# Mutating a minibinder against a mycobacterial ESAT-6-like protein

Target, an ESAT-6-like protein from Mycobacteriaceae: MAADNGGSGDVLGIRVPEVITSAQGIDDVNSDIKTAFEALKTEGGEVIEGSWTGTAAAKLDDGWQQWQQGVHKIVVALEQATGLVVESANRFQTQDQGGM

Starting binder, 90 residues: SSALDRMAKHMSPGEQIELGKFLLSIDAGDVRDARSLLRSMRRQLAEPRRLIDSDSDSERVRRAREIVRKMTRITDDLEGAVSALAALIA

Predicted starting complex, target first:
């Protein structure tokens, strides 16, 4: 809006659609990672968590278990972060009209 | 400086508090924790990788190496996603 937006000190480095698009991009990547992670959990379970024994197997299994926990924490945190960003951006858009 | 900081200025006080709590829970702490966990996992896999390389069970060793390669790829992709989030909320 030219009169309202033009030359205004709008706060204004922020475009809500660009923030939403960026968050959705991160969520898409995170979803791809989650899919790859679930597939690898199945394959790793067969190879690493099976009846394989010995020092190398034990060390790999320990690292494998810790790695899975780290991936899970990061994936969940990214899901929550992108969700909050989108939710907040949507609330911002719906209030542009309203109660002043 | 961040788009999220600017957006937060237009939120109600209650929304700002919840966004702030959430960002603090995932901001420097989660990013640092995620990167620390990834470094720790790579370090912890170095010894098993050396032991696997000396193991005579070539089929199982080959499958284990492939799994570690895929773990590394997922780790790299996670690092990229964490970096993109850090840039978005910075």
């Amino acid at each position: 809006m030219a009169a309202d937006n033009g030359g205004s000190g709008d706060v204004l480095g922020i475009r809500v659609p660009e923030v939403i698009t960026s968050a959705q991009g991160i969520d898409d990547v995170n979803s791809d990672i989650k899919t790859a992670f679930e597939a690898l959990k199945t394959e790793g379970g067969e190879v690493i968590e099976g009846s394989w024994t010995g020092t190398a197997a034990a060390k790999l299994d320990d690292g494998w278990q810790q790695w899975q926990q780290g991936v899970h924490k990061i994936v969940v945190a990214l899901e929550q972060a992108t969700g909050l960003v989108v939710e907040s951006a949507n609330r911002f858009q719906t209030q542009d009209q309203g109660g002043m | 400086s961040s788009a999220l900081d600017r957006m937060a200025k237009h939120m109600s006080p209650g929304e700002q508090i919840e966004l702030g709590k959430f960002l603090l829970s995932i901001d420097a702490g989660d990013v640092r924790d995620a990167r620390s966990l990834l470094r720790s996992m790579r370090r912890q896999l170095a010894e098993p990788r050396r032991l696997i390389d000396s193991d005579s069970d070539s089929e199982r060793v080959r499958r284990a190496r492939e799994i570690v390669r895929k773990m590394t790829r997922i780790t790299d992709d996670l690092e990229g996603a964490v970096s993109a989030l850090a840039a978005l909320i910075a």

The site is a long, largely hydrophobic surface on the target's helices, with Trp52 in a loop at one end, Leu40, Trp64 and Trp67 toward the middle, and Leu84 and Val85 toward the other end. Helices 2 and 3 of the binder supply most of the contact. All structures and binding effects here are computed, not measured.

Each step mutates the incumbent, the best design so far, and its mutations carry forward only if the variant comes out ahead.

## Ala34 to Gly, Glu66 to Lys

Changing Ala34 to Gly and Glu66 to Lys leaves the prediction about level. In helix 2, Ala34 rests on target Ile74, which glycine hardly reaches. Binder position 66 has no lasting contact either way.

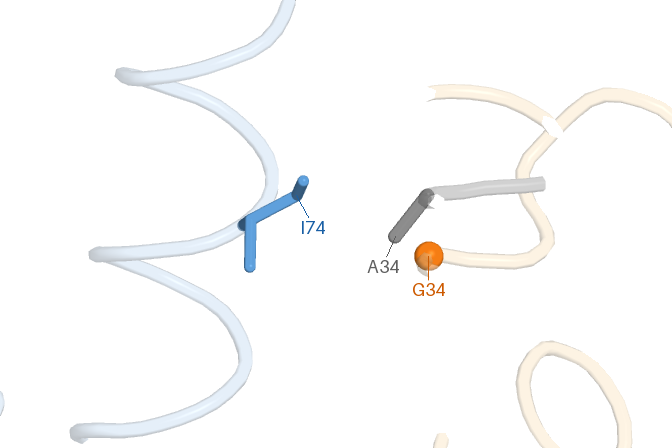
Ala34 to Gly beside target Ile74, with the old side chain gray, the new residue orange and the target blue. In every panel, a dashed line is a polar contact in that particular model; a bond that most other predictions lack is treated as absent in the text.

## Met41 to Leu

Met41 to Leu performs much like the incumbent in silico. The binder shifts, and this helix 2 residue leaves target Trp67 for Leu60 and Gly63, plausibly an even trade of nonpolar contacts.

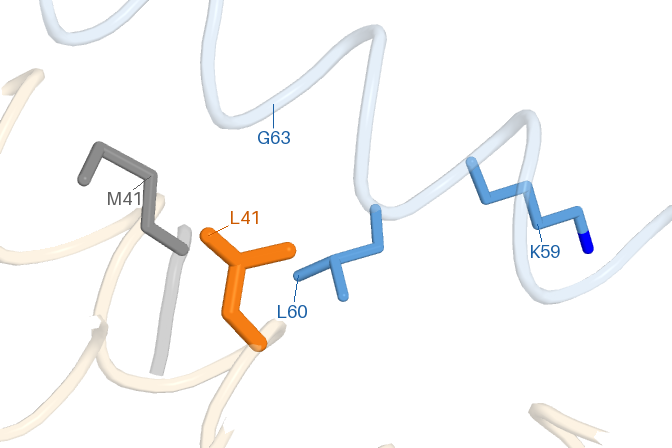
Met41 to Leu near target Lys59, Leu60 and Gly63, with the old binder overlaid on the new pose.

## Leu19 to Met, Ala64 to Leu, Met71 to Phe

Together, Leu19 to Met, Ala64 to Leu and Met71 to Phe underperform in silico. Met19 stays on target Leu84, and Leu64 adds target Val47. In helix 3, Phe71 meets target Leu40, Trp64 and Trp67 as methionine did, but nearby binder Ile67 loses target Ile48. Crowding is possible, though no mutation is isolated.

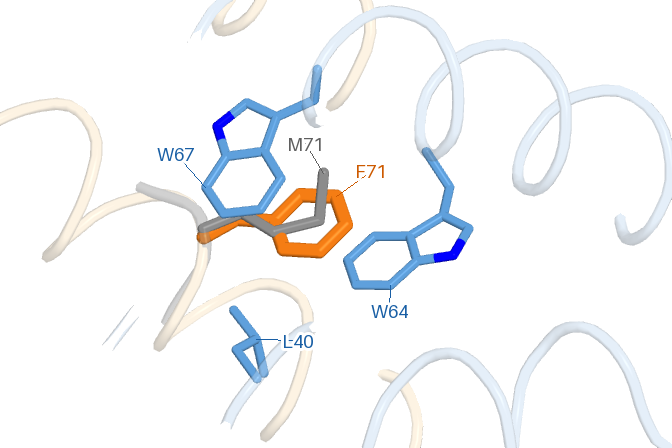
Met71 to Phe among target Leu40, Trp64 and Trp67.

## Leu45 to Tyr, Glu47 to Asp

Predicted binding hardly changes with Leu45 to Tyr and Glu47 to Asp, both in helix 2. Tyrosine lies against target Leu60, which leucine only grazed, while the shorter aspartate gives up a marginal contact with target Lys59.

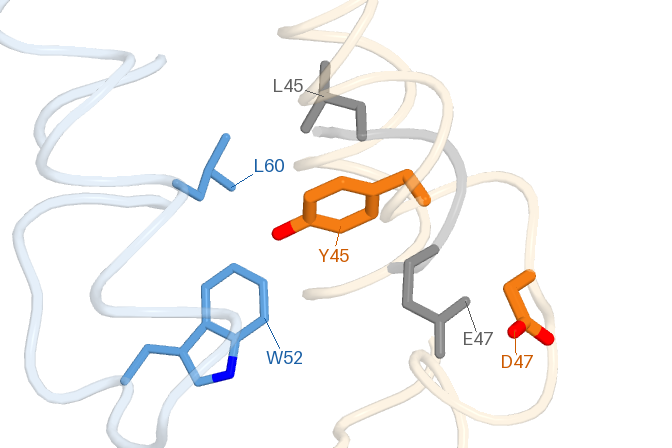
Leu45 to Tyr and Glu47 to Asp near target Trp52 and Leu60, with the old binder overlaid on the new pose.

## Arg6 to Gln, Glu15 to Thr, Ala64 to Met

This step combines Arg6 to Gln, Glu15 to Thr and Ala64 to Met, and roughly ties in silico. Met64 reaches beyond target Trp52 to Val47, Ile48 and Leu60. Losses at the far end may offset that: position 6 leaves target Ile14, and position 15 loses its salt bridge to target Arg91.

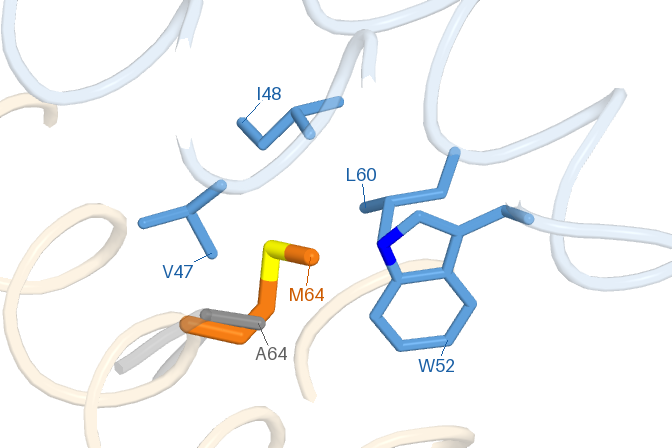
Ala64 to Met with target Val47, Ile48, Trp52 and Leu60.

## Met7 to Trp, Ala81 to Trp, Leu88 to Tyr

With Met7 to Trp, Ala81 to Trp and Leu88 to Tyr, the design is predicted to bind more weakly. Both tryptophans gain packing, but Tyr88 abandons leucine's patch of target Val19, Ser22, Ala23 and Ile26, and binder Ala84 also leaves Ile26. These large rings may not fit together at one end of the interface.

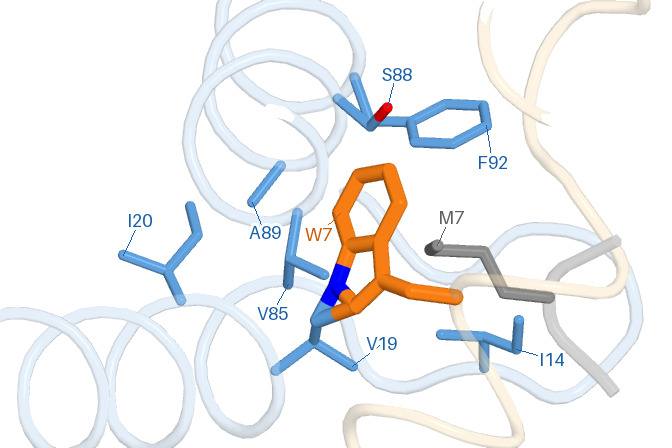
Met7 to Trp near target Val19, Ser88, Ala89 and Phe92.

## Arg6 to Lys, Leu88 to Tyr

Arg6 to Lys with Leu88 to Tyr comes out about even in the prediction. In helix 1, position 6 swaps target Ile14 for Leu12. Tyr88 now hydrogen-bonds to target Ser22, so tyrosine alone probably does not explain the previous setback.

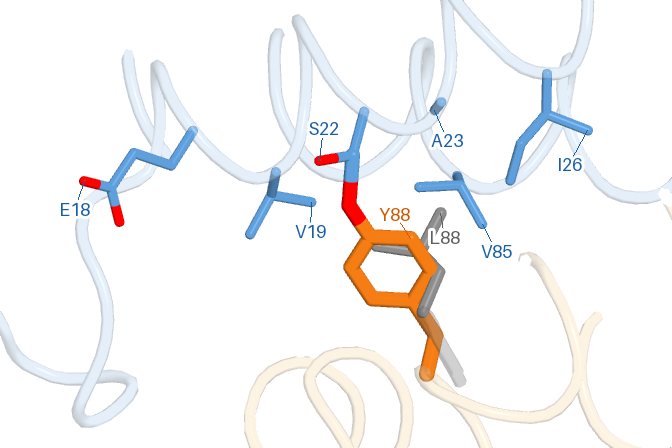
Leu88 to Tyr near target Val19, Ser22, Ala23 and Ile26.

## Leu88 to His

Alone, Leu88 to His makes no clear difference in silico. Histidine also trades leucine's broader packing for a hydrogen bond to target Ser22, suggesting that the tip of helix 3 tolerates polar groups.

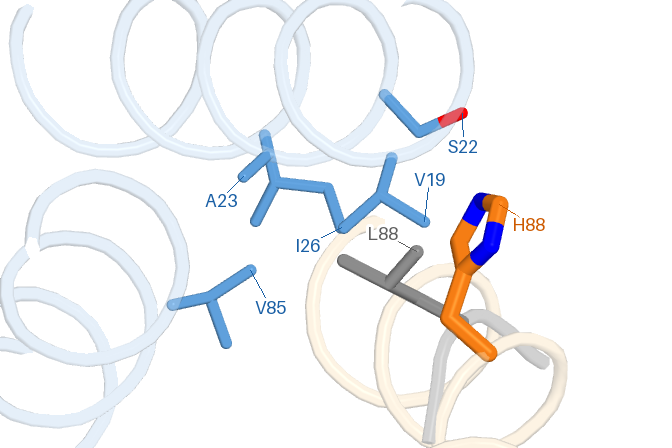
Leu88 to His near target Val19, Ser22, Ala23 and Ile26.

## Met41 to His, Met71 to Trp, Ala84 to Val

The variant with Met41 to His, Met71 to Trp and Ala84 to Val comes out behind in the prediction. Yet His41 adds target Gly63 and Gln66, Trp71 adds target Ile48 and Leu60, and Val84 keeps target Ile26. Although binder Glu15 loses packing against target Arg91, the contacts offer no clear explanation. An aromatic residue at 71 again accompanies a decline.

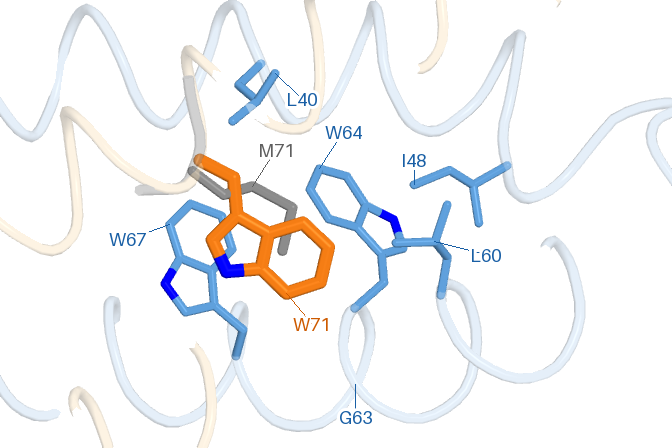
Met71 to Trp among target Leu40, Ile48, Leu60, Trp64 and Trp67.

## Glu47 to Gln, Arg60 to Lys, Met71 to Glu

Glu47 to Gln, Arg60 to Lys and Met71 to Glu leave computed binding about unchanged. Gln47 has no stable partner, and Lys60 keeps target Trp52 but loses arginine's hydrogen bond to the backbone of target Val47. Glu71 leaves target Leu40 while retaining Trp64 and Trp67. Tolerance of a charge here hints that methionine's packing contributes little.

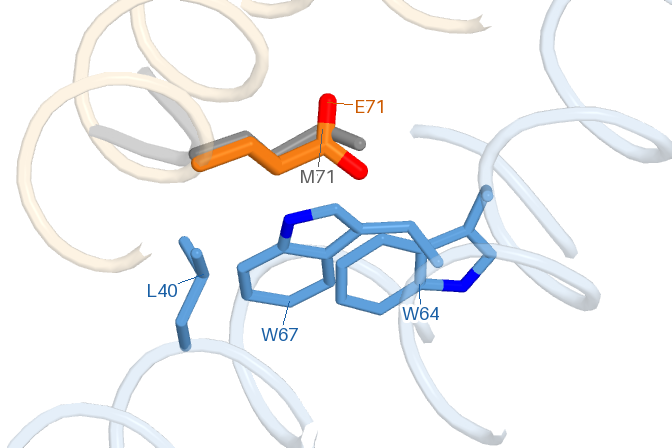
Met71 to Glu with target Leu40, Trp64 and Trp67.

## Arg60 to Met

Arg60 to Met outperforms the incumbent in silico and replaces it. Early in helix 3, methionine trades the backbone hydrogen bond for nonpolar packing against target Val47, keeping Trp52. The binder also shifts, bringing its Leu37 onto target Lys73 and its Val68 onto target Leu60. The benefit could come from local packing or from this repositioning.

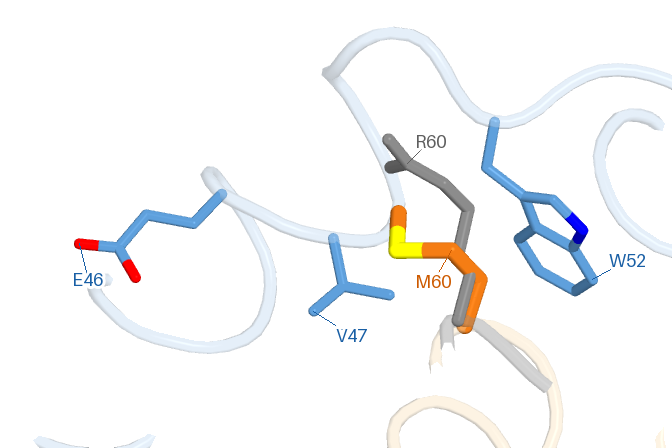
Arg60 to Met beside target Glu46, Val47 and Trp52.

## Asp27 to Val, Met71 to Gly

Adding Asp27 to Val and Met71 to Gly gives a new incumbent, predicted to bind more tightly. In helix 2, aspartate only skimmed target Ala81 and Leu84, whereas valine sits against both and Val85, a natural match for a nonpolar patch. Gly71 surrenders nearly all of methionine's contact, perhaps making room for the target's tryptophans. Either mutation, or both, could be responsible.

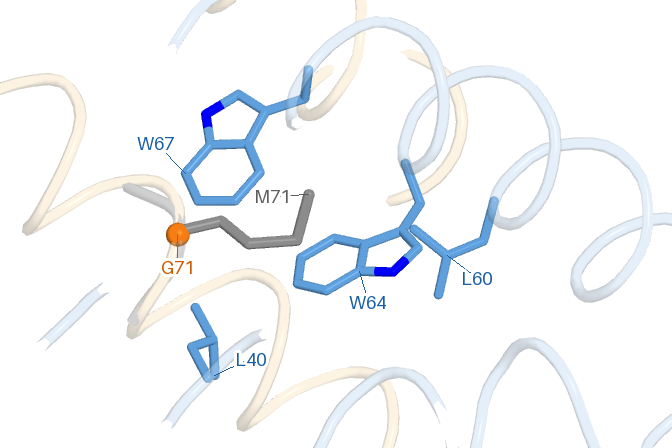
Met71 to Gly facing target Leu40, Leu60, Trp64 and Trp67.

## Asp55 to Met, Met60 to Arg

The prediction stays roughly level with Asp55 to Met and Met60 to Arg. Met55, in a loop, reaches target Trp52. Arg60 regains its hydrogen bond to target Val47 and adds one to Ser51. Losses along helix 2, including binder Gln44's hydrogen bond to target Gln66, may cancel these gains.

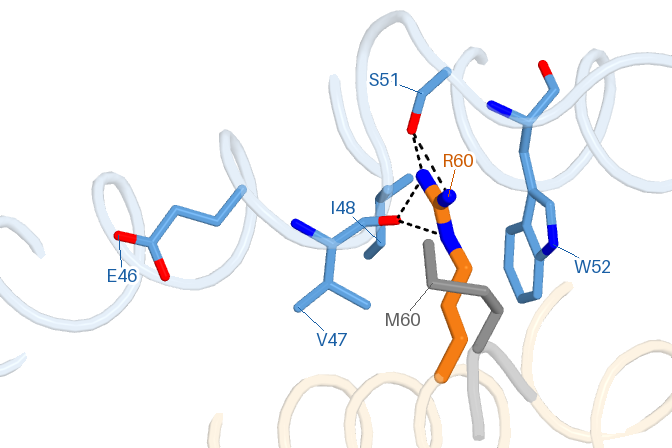
Met60 to Arg near target Val47, Ser51 and Trp52.

## Asp30 to Lys, Pro48 to Met, Met60 to Arg

Asp30 to Lys, Pro48 to Met and Met60 to Arg come out ahead in the prediction, and all carry forward. Where aspartate hardly reached target Ala81, the longer Lys30 rests on it and hydrogen-bonds to Gln80. Position 48 keeps target Leu60 and exchanges Lys59 for Gly63 and Trp64; removing proline may also steady helix 2. Arg60 lies against target Ser51 and Trp52. The credit cannot be divided, but methionine at 60 appears dispensable in this setting.

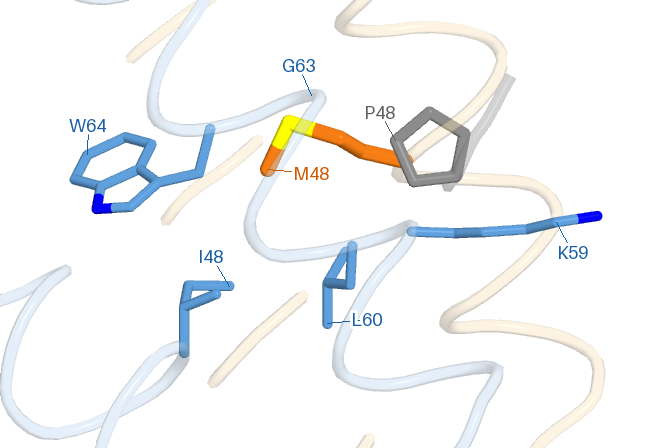
Pro48 to Met near target Lys59, Leu60, Gly63 and Trp64.

## Ala81 to Ser, Ala84 to Leu

In silico, Ala81 to Ser with Ala84 to Leu is about neutral. In helix 3, polar Ser81 loosens alanine's contact with target Leu78, while Leu84 finds no partner beyond target Ile26, which alanine already reached.

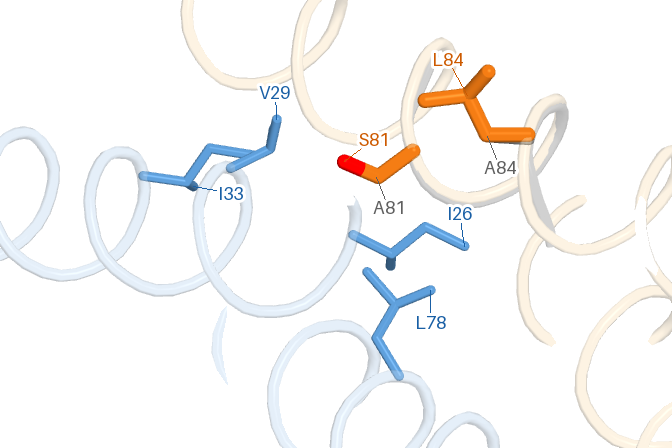
Ala81 to Ser and Ala84 to Leu with target Ile26, Val29, Ile33 and Leu78.

## Leu37 to Gln, Met41 to Ile

Leu37 to Gln and Met41 to Ile roughly match the incumbent in the prediction. Gln37 keeps target Ile74 but loses Lys73, and Ile41 keeps target Trp67 and Gly70 but loses Val71. New packing elsewhere, such as binder Val82 against target Leu78, may compensate.

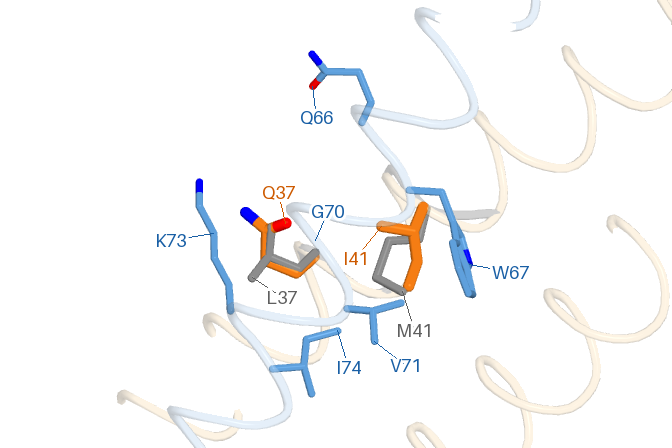
Met41 to Ile and Leu37 to Gln near target Trp67, Gly70, Val71, Lys73 and Ile74.

## The final design

The best design overall carries Asp27 to Val, Asp30 to Lys, Pro48 to Met and Met71 to Gly, with position 60 back at arginine. It comes out far ahead of the start in the prediction, with a confidently modelled interface.

Final binder: SSALDRMAKHMSPGEQIELGKFLLSIVAGKVRDARSLLRSMRRQLAEMRRLIDSDSDSERVRRAREIVRKGTRITDDLEGAVSALAALIA

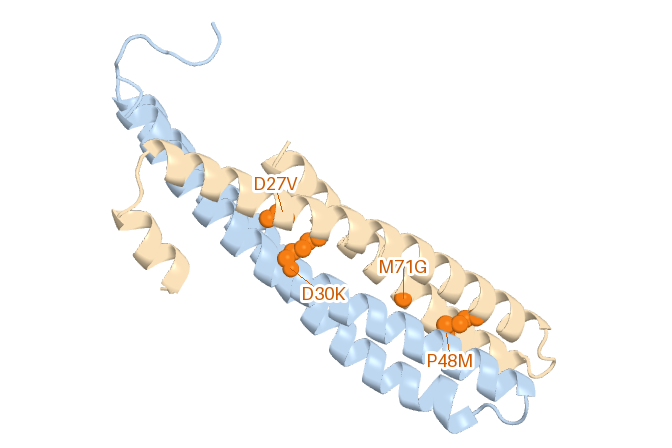
The final complex, with the target pale blue, the binder pale orange and side chains that differ from the start as orange spheres.

## What this target wants from a binder

The predictions favor a long nonpolar face on two helices. On helix 2, they favor a hydrophobic residue at 27 for target Ala81, Leu84 and Val85, a long hydrogen-bond donor at 30 for target Gln80, and a flexible nonpolar residue at 48 for target Leu60 and Trp64. Each preference is inferred from combined mutations.

On helix 3, binder Ile67, Ile74, Leu78 and Leu85 carry the modelled packing, while binder Lys70 pairs with target Glu43 and binder Thr75 hydrogen-bonds to target Trp67. None of these is varied. Position 60 suits a long side chain, methionine or arginine, against target Trp52.

The predictions favor leaving room at binder position 71, and disfavor the combinations with an aromatic ring there or with large rings at 7, 81 and 88 together. Added bulk can touch more of this target without improving predicted binding.